# Side-chain mutations in a minibinder against a DUF2218 domain-containing protein

The binder covers a largely hydrophobic surface on its target, a DUF2218 domain-containing protein from Burkholderiales. Strands contribute methionine, valine, tyrosine and histidine side chains, while loops add tryptophan, proline and other nonpolar residues among polar and charged ones.

The target sequence, which may be one domain of the protein, is: MASGPAKRHTTKGGVTVSDHPHIEALVNGDGHIMIGAIKPVRNAAVAYDGRQAVAMLRCQTDETLTSILKRLDAAIATAQASGERVDEWNQPGAKWA

The starting 63-residue minibinder is: QDVIDRVERVVKNYKGKEAARKIREAFDEAIREAKEEGDEFRARMLKIWKTIMFQLFANYLAQ

Predicted complex (target, then binder):
Amino acid sequence: MASGPAKRHTTKGGVTVSDHPHIEALVNGDGHIMIGAIKPVRNAAVAYDGRQAVAMLRCQTDETLTSILKRLDAAIATAQASGERVDEWNQPGAKWA
Amino acid sequence: QDVIDRVERVVKNYKGKEAARKIREAFDEAIREAKEEGDEFRARMLKIWKTIMFQLFANYLAQ
Repeated sequence: MASGPAKRHTTKGGVTVSDHPHIEALVNGDGHIMIGAIKPVRNAAVAYDGRQAVAMLRCQTDETLTSILKRLDAAIATAQASGERVDEWNQPGAKWA
Repeated sequence: QDVIDRVERVVKNYKGKEAARKIREAFDEAIREAKEEGDEFRARMLKIWKTIMFQLFANYLAQ
């Protein structure tokens, strides 16, 4: 019997490689993720690392959860590597909402 | 009193520093109430949401 709903994973040497290792690390610590409606805003994906949001993404209305999680995991990795937040909400010229 | 509903209303009716003050007041009041009730989990969640909201709306609230 399959041990869960896991889809394609990169498997190496009997150790399961997570599809979203940065999200997992964050959630295993003091972090949180929020996807969806964050009133008064909808269609957000946010990664909070225990001190601040390090990734703040805008999601499309029809975007799949798989796509959102992939983008969010990559955004966390980028933020950790650069030392700067990934912020799609406060871009120059960005519209509110 | 639902703090999220208050924040939504503030964003619709106020901008910049005025909105920031009212949103901070809403969160701080709700956090105080949660602590008075001994609801440490809700107080912690509200603090996190306050932080995230101010980051998401940083440019909007700085006007």

The binder's third helix lies across target strand residues His32, Met34, Val46, Tyr48 and Met56 and reaches loop residues including Trp89, Asn90 and Trp96. Its first helix meets target Lys39, Pro40 and Trp96. All structures and binding outcomes here are computed predictions, not measurements. Each mutant is compared with the baseline, the best design up to that point.

## 1. Asn59 to Leu

Relative to the starting baseline, Asn59 to Leu makes the predicted interaction neither stronger nor weaker. Near the end of the third helix, the asparagine side chain hydrogen bonds to the backbone of target Asn90. Leucine loses that bond but keeps the packing and the main-chain hydrogen bond to Asn90, which suggests that the side-chain bond is dispensable. The baseline keeps Asn59.

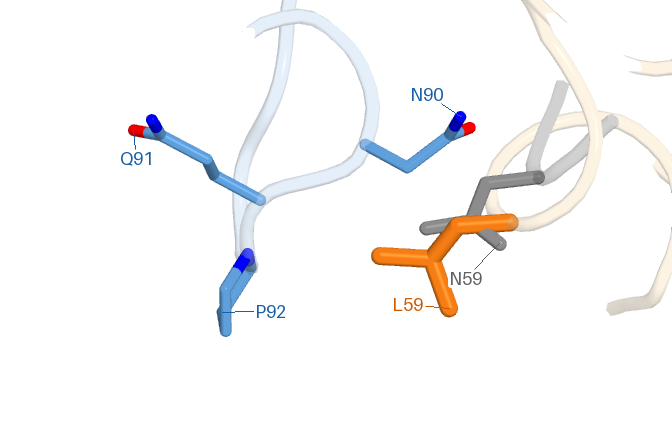
Asn59 to Leu is shown with the old side chain in gray, the new one in orange, and target Asn90, Gln91 and Pro92 in blue. Each close-up shows one of several predicted models, with close polar atoms joined by dashes; the text counts only contacts that most of the models share.

## 2. Ile48 to Val

With Ile48 to Val, predicted binding stays about where it is. Both side chains rest against target His32 and Tyr48 from the third helix. Valine is one carbon smaller but similarly branched and nonpolar, apparently enough to cover the same rings. The mutation is not carried forward.

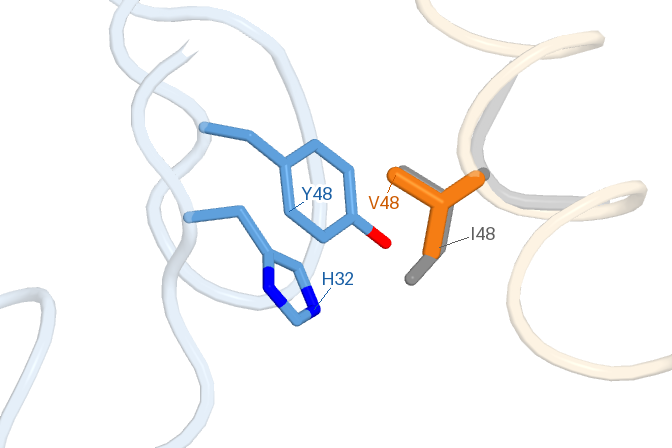
Ile48 to Val is shown beside target His32 and Tyr48.

## 3. Ile48 to Leu and Phe57 to Asp

Ile48 to Leu with Phe57 to Asp amounts to a downgrade in predicted binding. In the baseline, binder Ile48 contacts target His32 and Tyr48, while Phe57, farther along the same helix, lies against target Pro40, Val41 and Trp96. The mutant cannot be placed reliably on the target. A charge in that nonpolar loop patch is a plausible cause, although the effects of the two mutations cannot be separated. Neither is kept.

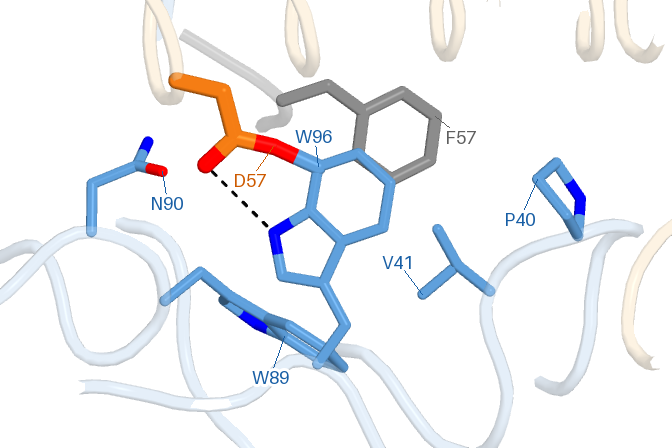
Phe57 to Asp is shown with target Pro40, Val41, Trp89, Asn90 and Trp96.

## 4. Ile48 to Trp and Ala58 to Leu

Compared with the baseline, Ile48 to Trp with Ala58 to Leu weakens the modelled interaction. Both enlarge third-helix residues: Ile48 sits against target His32 and Tyr48, and Ala58 hydrogen bonds through its backbone to target Asn90. Crowding at either site is possible, but the mutant's binding geometry is too uncertain to show it. The baseline is unchanged.

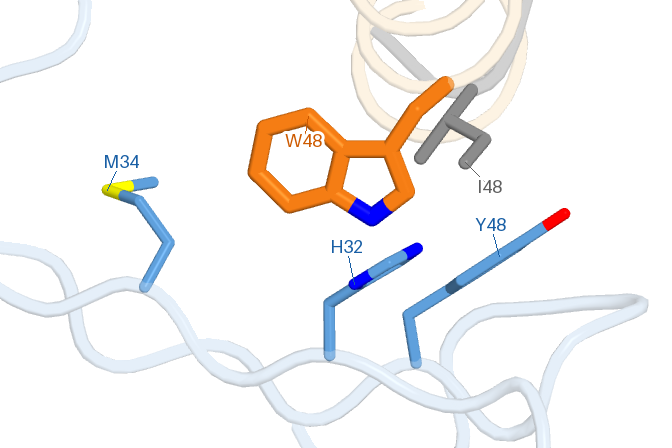
Ile48 to Trp is shown near target His32, Met34 and Tyr48.

## 5. Met53 to Phe

Predicted binding holds roughly steady with Met53 to Phe. This third-helix position trades contact with target Ile38 for contact with Pro40. Binder Ile4 picks up target Ile38, and binder Leu56 reaches target Val41, so nonpolar packing seems to be redistributed without net benefit. Met53 stays.

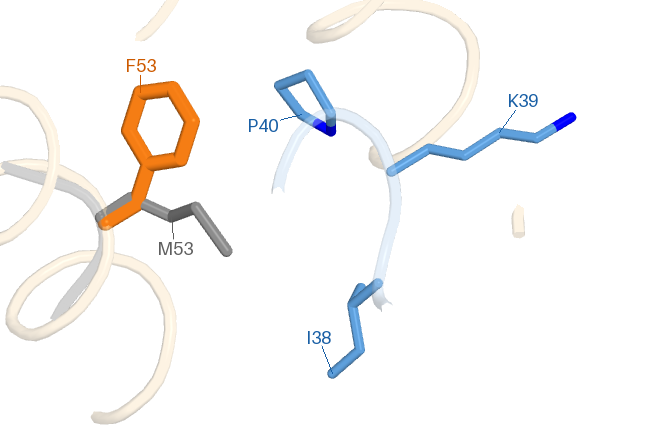
Met53 to Phe is shown alongside target Ile38, Lys39 and Pro40.

## 6. Ile52 to Gln

Ile52 to Gln is a predicted downgrade. From the third helix, isoleucine presses against target Met34, Val46 and Tyr48 on the strands. No dependable bound arrangement emerges for the mutant, possibly because glutamine's amide would have to shed water on a surface with few hydrogen-bond partners. Ile52 is retained.

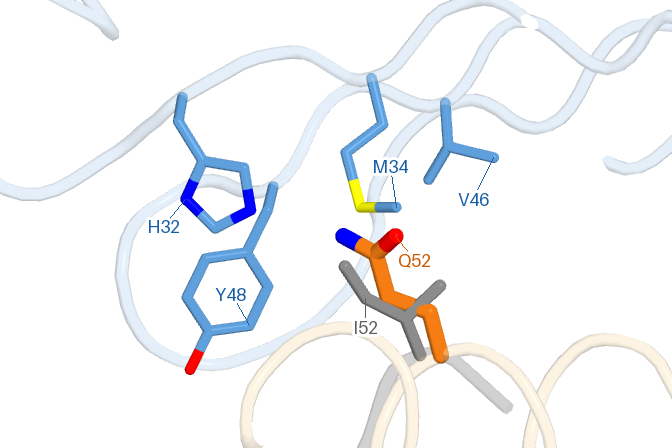
Ile52 to Gln is shown with target His32, Met34, Val46 and Tyr48.

## 7. Trp49 to Tyr

Against the baseline, Trp49 to Tyr leaves the computed interaction about as strong. The third-helix tryptophan contacts target Met34. Tyrosine keeps that contact, adds target Ile38 and hydrogen bonds to the backbone of target Lys39. The contacts do not explain why these additions bring no gain, and the mutation is not adopted.

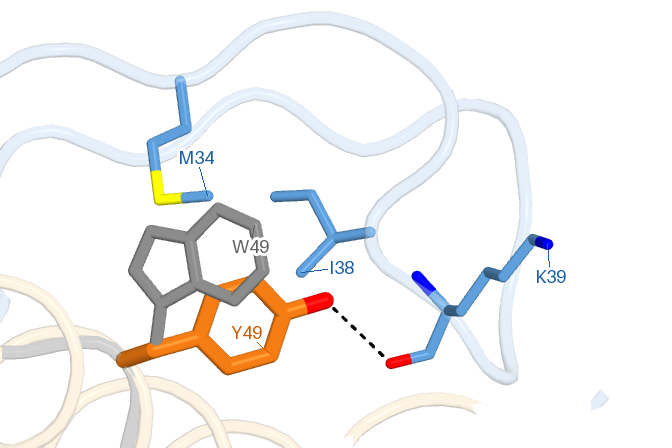
Trp49 to Tyr is shown beside target Met34, Ile38 and Lys39.

## 8. Phe57 to Leu

With Phe57 to Leu, predicted binding goes up. Phenylalanine touches target Pro40, Val41 and Trp96, whereas leucine retains only Trp96. Binder Val7 and Met53 now meet target Pro40, and binder Leu56 reaches target Val41 while losing its backbone hydrogen bond to target Asn90. The smaller, still nonpolar side chain may let its neighbours settle against the loop. This mutant becomes the baseline.

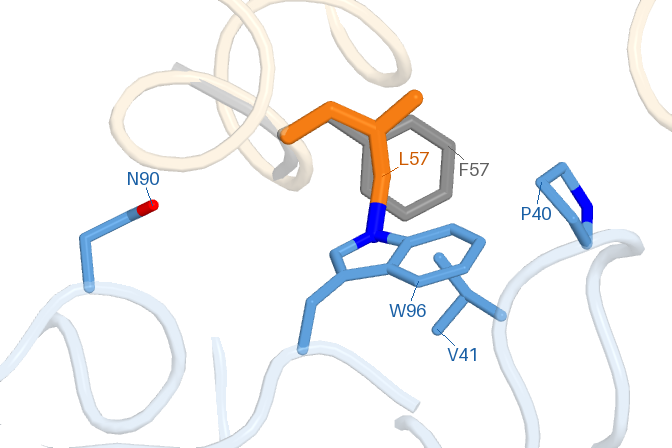
Phe57 to Leu is shown with target Pro40, Val41, Asn90 and Trp96.

## 9. Ile4 to Phe

Ile4 to Phe is a large upgrade to predicted binding. This first-helix position shifts from packing against target Lys39 to packing against Ile38, a good nonpolar partner for an aromatic ring. Binder Asp5 gains a salt bridge to target Lys39, and binder Leu57 gains contact with target Pro40. The benefit may therefore come from both the ring and a better seating of the binder on this loop. Phe4 joins Leu57 in the baseline.

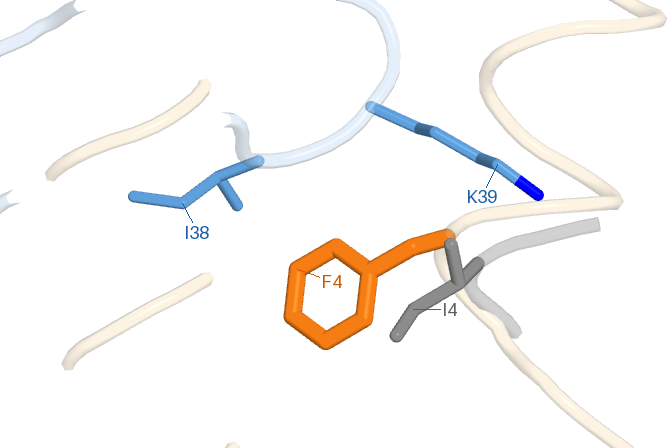
Ile4 to Phe is shown next to target Ile38 and Lys39.

## 10. Leu57 to Glu

Relative to the baseline, Leu57 to Glu makes the predicted interaction far weaker. Leucine lies against target Pro40 and Trp96, and the mutant yields no trustworthy complex. Neither target residue can offset a negative charge, so burying a carboxylate is probably costly, consistent with the earlier mutant containing Asp57. Leu57 remains.

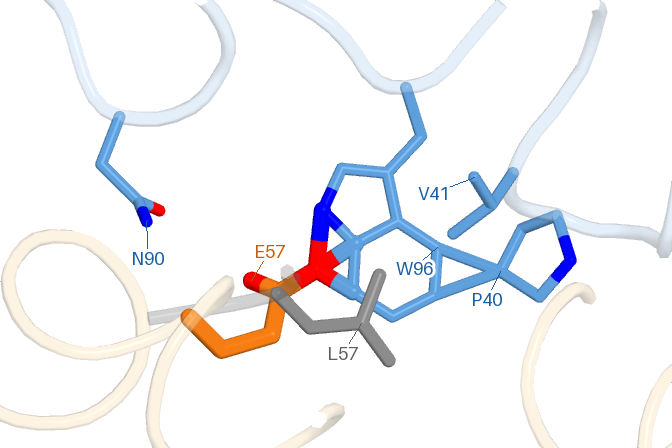
Leu57 to Glu is shown with target Pro40, Val41, Asn90 and Trp96.

## 11. Trp49 to Phe and Leu56 to Ser

With Trp49 to Phe and Leu56 to Ser together, modelled binding falls sharply. In the current baseline, binder Trp49 touches target Met34 and Ile38, and Leu56, also on the third helix, sits among target Val41, Val46, Met56 and Trp89. The mutant's position on the target is uncertain. A small, polar serine would probably leave that hydrophobic pocket unfilled, though a contribution from Phe49 cannot be excluded. Both mutations are dropped.

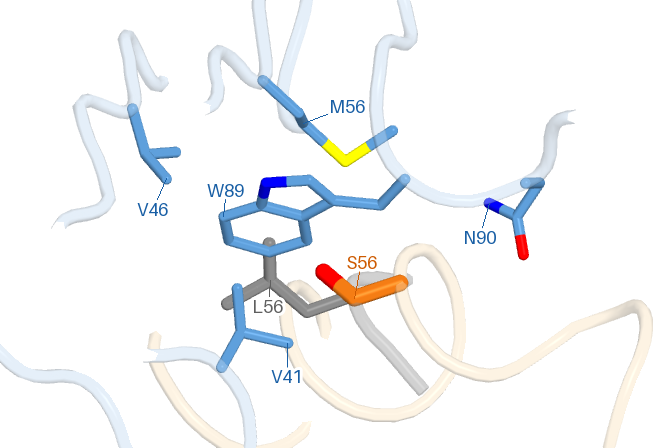
Leu56 to Ser is shown with target Val41, Val46, Met56, Trp89 and Asn90.

## 12. Leu56 to Phe

Leu56 to Phe counts as a downgrade to computed binding. The ring keeps leucine's pocket contacts and also reaches target Ala44, and its backbone hydrogen bonds to target Asn90. However, binder Leu57 loses target Pro40, and binder Ala58 loses its backbone bond to Asn90. The pocket appears to admit a larger residue at the expense of neighbouring contacts. The baseline keeps Leu56.

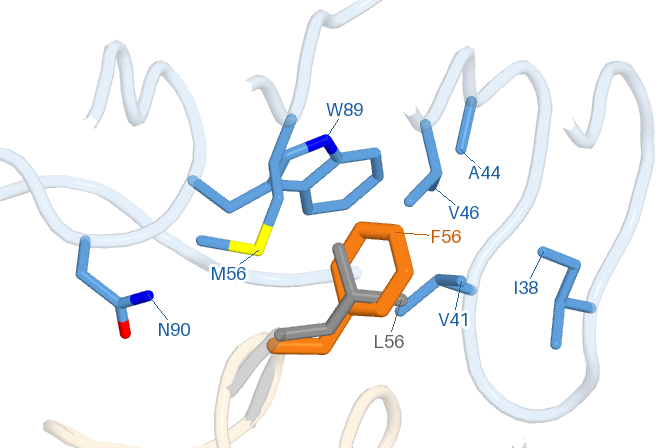
Leu56 to Phe is shown among target Ile38, Val41, Ala44, Val46, Met56, Trp89 and Asn90.

## 13. Val11 to Glu and Tyr60 to Phe

Val11 to Glu with Tyr60 to Phe makes the predicted interaction no clearly stronger or weaker than the baseline's. On the first helix, glutamate preserves valine's packing with target Pro40 and Trp96 and adds a hydrogen bond to Trp96, which may help accommodate its charge. On the third helix, Phe60 contacts Trp96 as tyrosine does, without the hydroxyl. Neither mutation is carried forward.

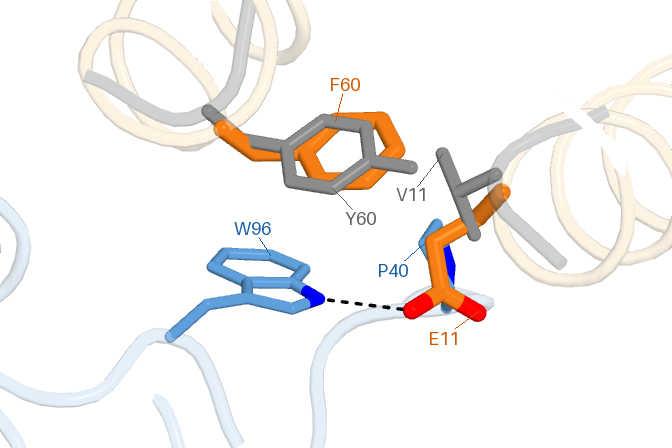
Val11 to Glu and Tyr60 to Phe are shown with target Pro40 and Trp96.

## 14. Gln55 to Thr

Predicted binding drops steeply with Gln55 to Thr. From the third helix, glutamine lies against target Gln52, Ala53 and Met56 and hydrogen bonds to the Ala53 backbone. Threonine keeps Met56 and the main-chain bond to target Asn90, and touches target Arg85, but loses Gln52 and Ala53. Binder Ala58 also loses its bond to Asn90. Threonine is polar too, but probably too short to replace glutamine's amide. Gln55 stays.

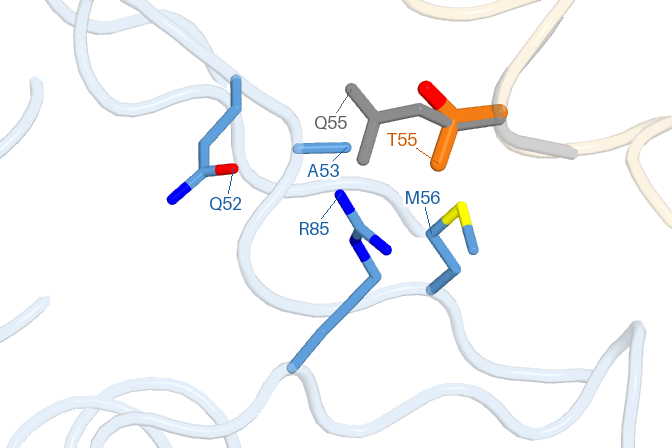
Gln55 to Thr is shown beside target Gln52, Ala53, Met56 and Arg85.

## 15. Trp49 to Arg and Met53 to Thr

Trp49 to Arg with Met53 to Thr is a predicted upgrade. Arginine keeps contact with target Met34, gives up Ile38 and hydrogen bonds to the backbone of target Lys39, as suits a long chain with a polar tip. Threonine only grazes target Lys39 and Pro40, whereas methionine rests on Pro40. Elsewhere, binder Phe4 gains target Lys39, and binder Leu56 exchanges target Val41 for Ile38 and recovers its backbone bond to target Asn90.

Neither mutation can be credited alone. Binder Tyr49 also bonds to the Lys39 backbone in an earlier mutant without a gain, so the wider repacking may matter. Both mutations enter the baseline.

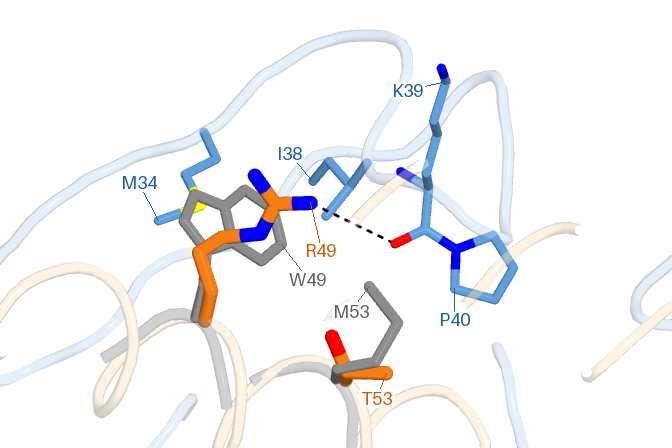
Trp49 to Arg and Met53 to Thr are shown with target Met34, Ile38, Lys39 and Pro40.

## 16. Asn59 to Tyr

Relative to the baseline, Asn59 to Tyr leaves the modelled interaction essentially unchanged. Tyrosine loses the side-chain hydrogen bond to target Asn90 but keeps the main-chain bond, still packs against target Asn90 and Trp96, and adds Gln91. As with leucine here, side-chain identity seems to matter little. Asn59 is retained.

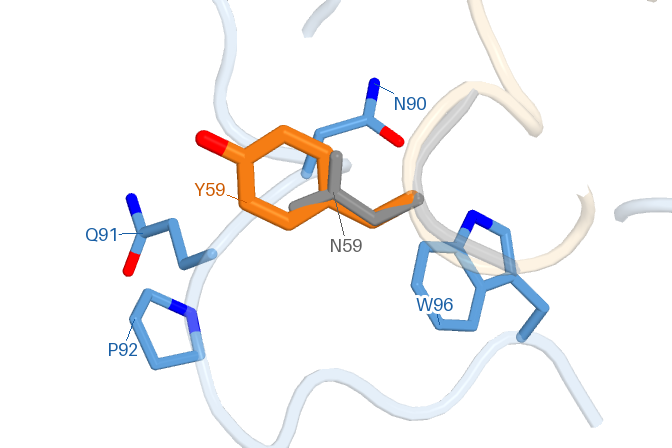
Asn59 to Tyr is shown with target Asn90, Gln91, Pro92 and Trp96.

## Final design

The best design overall carries Ile4 to Phe, Trp49 to Arg, Met53 to Thr and Phe57 to Leu. It is predicted to bind far better than the start, and its interface is modelled with confidence.

Its sequence is: QDVFDRVERVVKNYKGKEAARKIREAFDEAIREAKEEGDEFRARMLKIRKTITFQLLANYLAQ

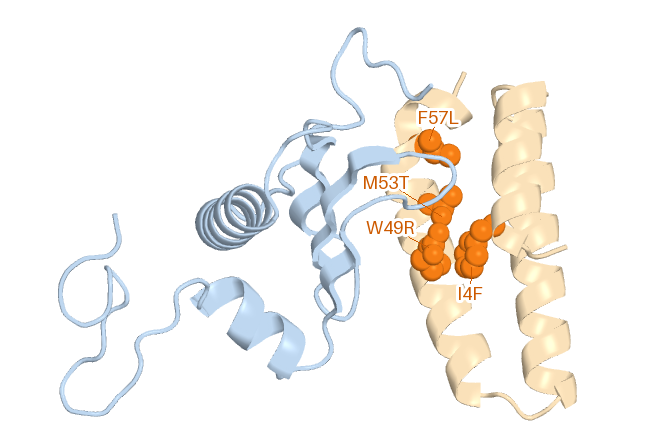
The final complex is shown with the target in pale blue, the binder in pale orange and the side chains that differ from the start as orange spheres.

## What the target wants from a binder

The predictions favor a helix that presents medium-sized aliphatic side chains. Binder Ile52 covers target Met34, Val46 and Tyr48, binder Leu56 fills the pocket by target Met56 and Trp89, and binder Leu57 meets target Pro40 and Trp96. Beside this core, they favor glutamine at binder position 55, long enough to bond to the backbone of target Ala53, while the nearby binder main chain engages target Asn90.

At the target loop from Ile38 to Pro40, the predictions strongly favor phenylalanine over isoleucine at binder position 4, with neighbouring Asp5 paired to target Lys39. They also favor binder Arg49 and Thr53 as a pair. Other binder sites have some latitude: position 48 accepts valine, position 59 accepts leucine or tyrosine, and Glu11 and Phe60 are tolerated together.

The predictions disfavor a negative charge at binder position 57, a polar amide at 52, a short threonine at 55, and phenylalanine in place of leucine at 56 or 57. Serine at 56 and added bulk at 48 or 58 are also suspect, although that evidence comes only from paired mutations.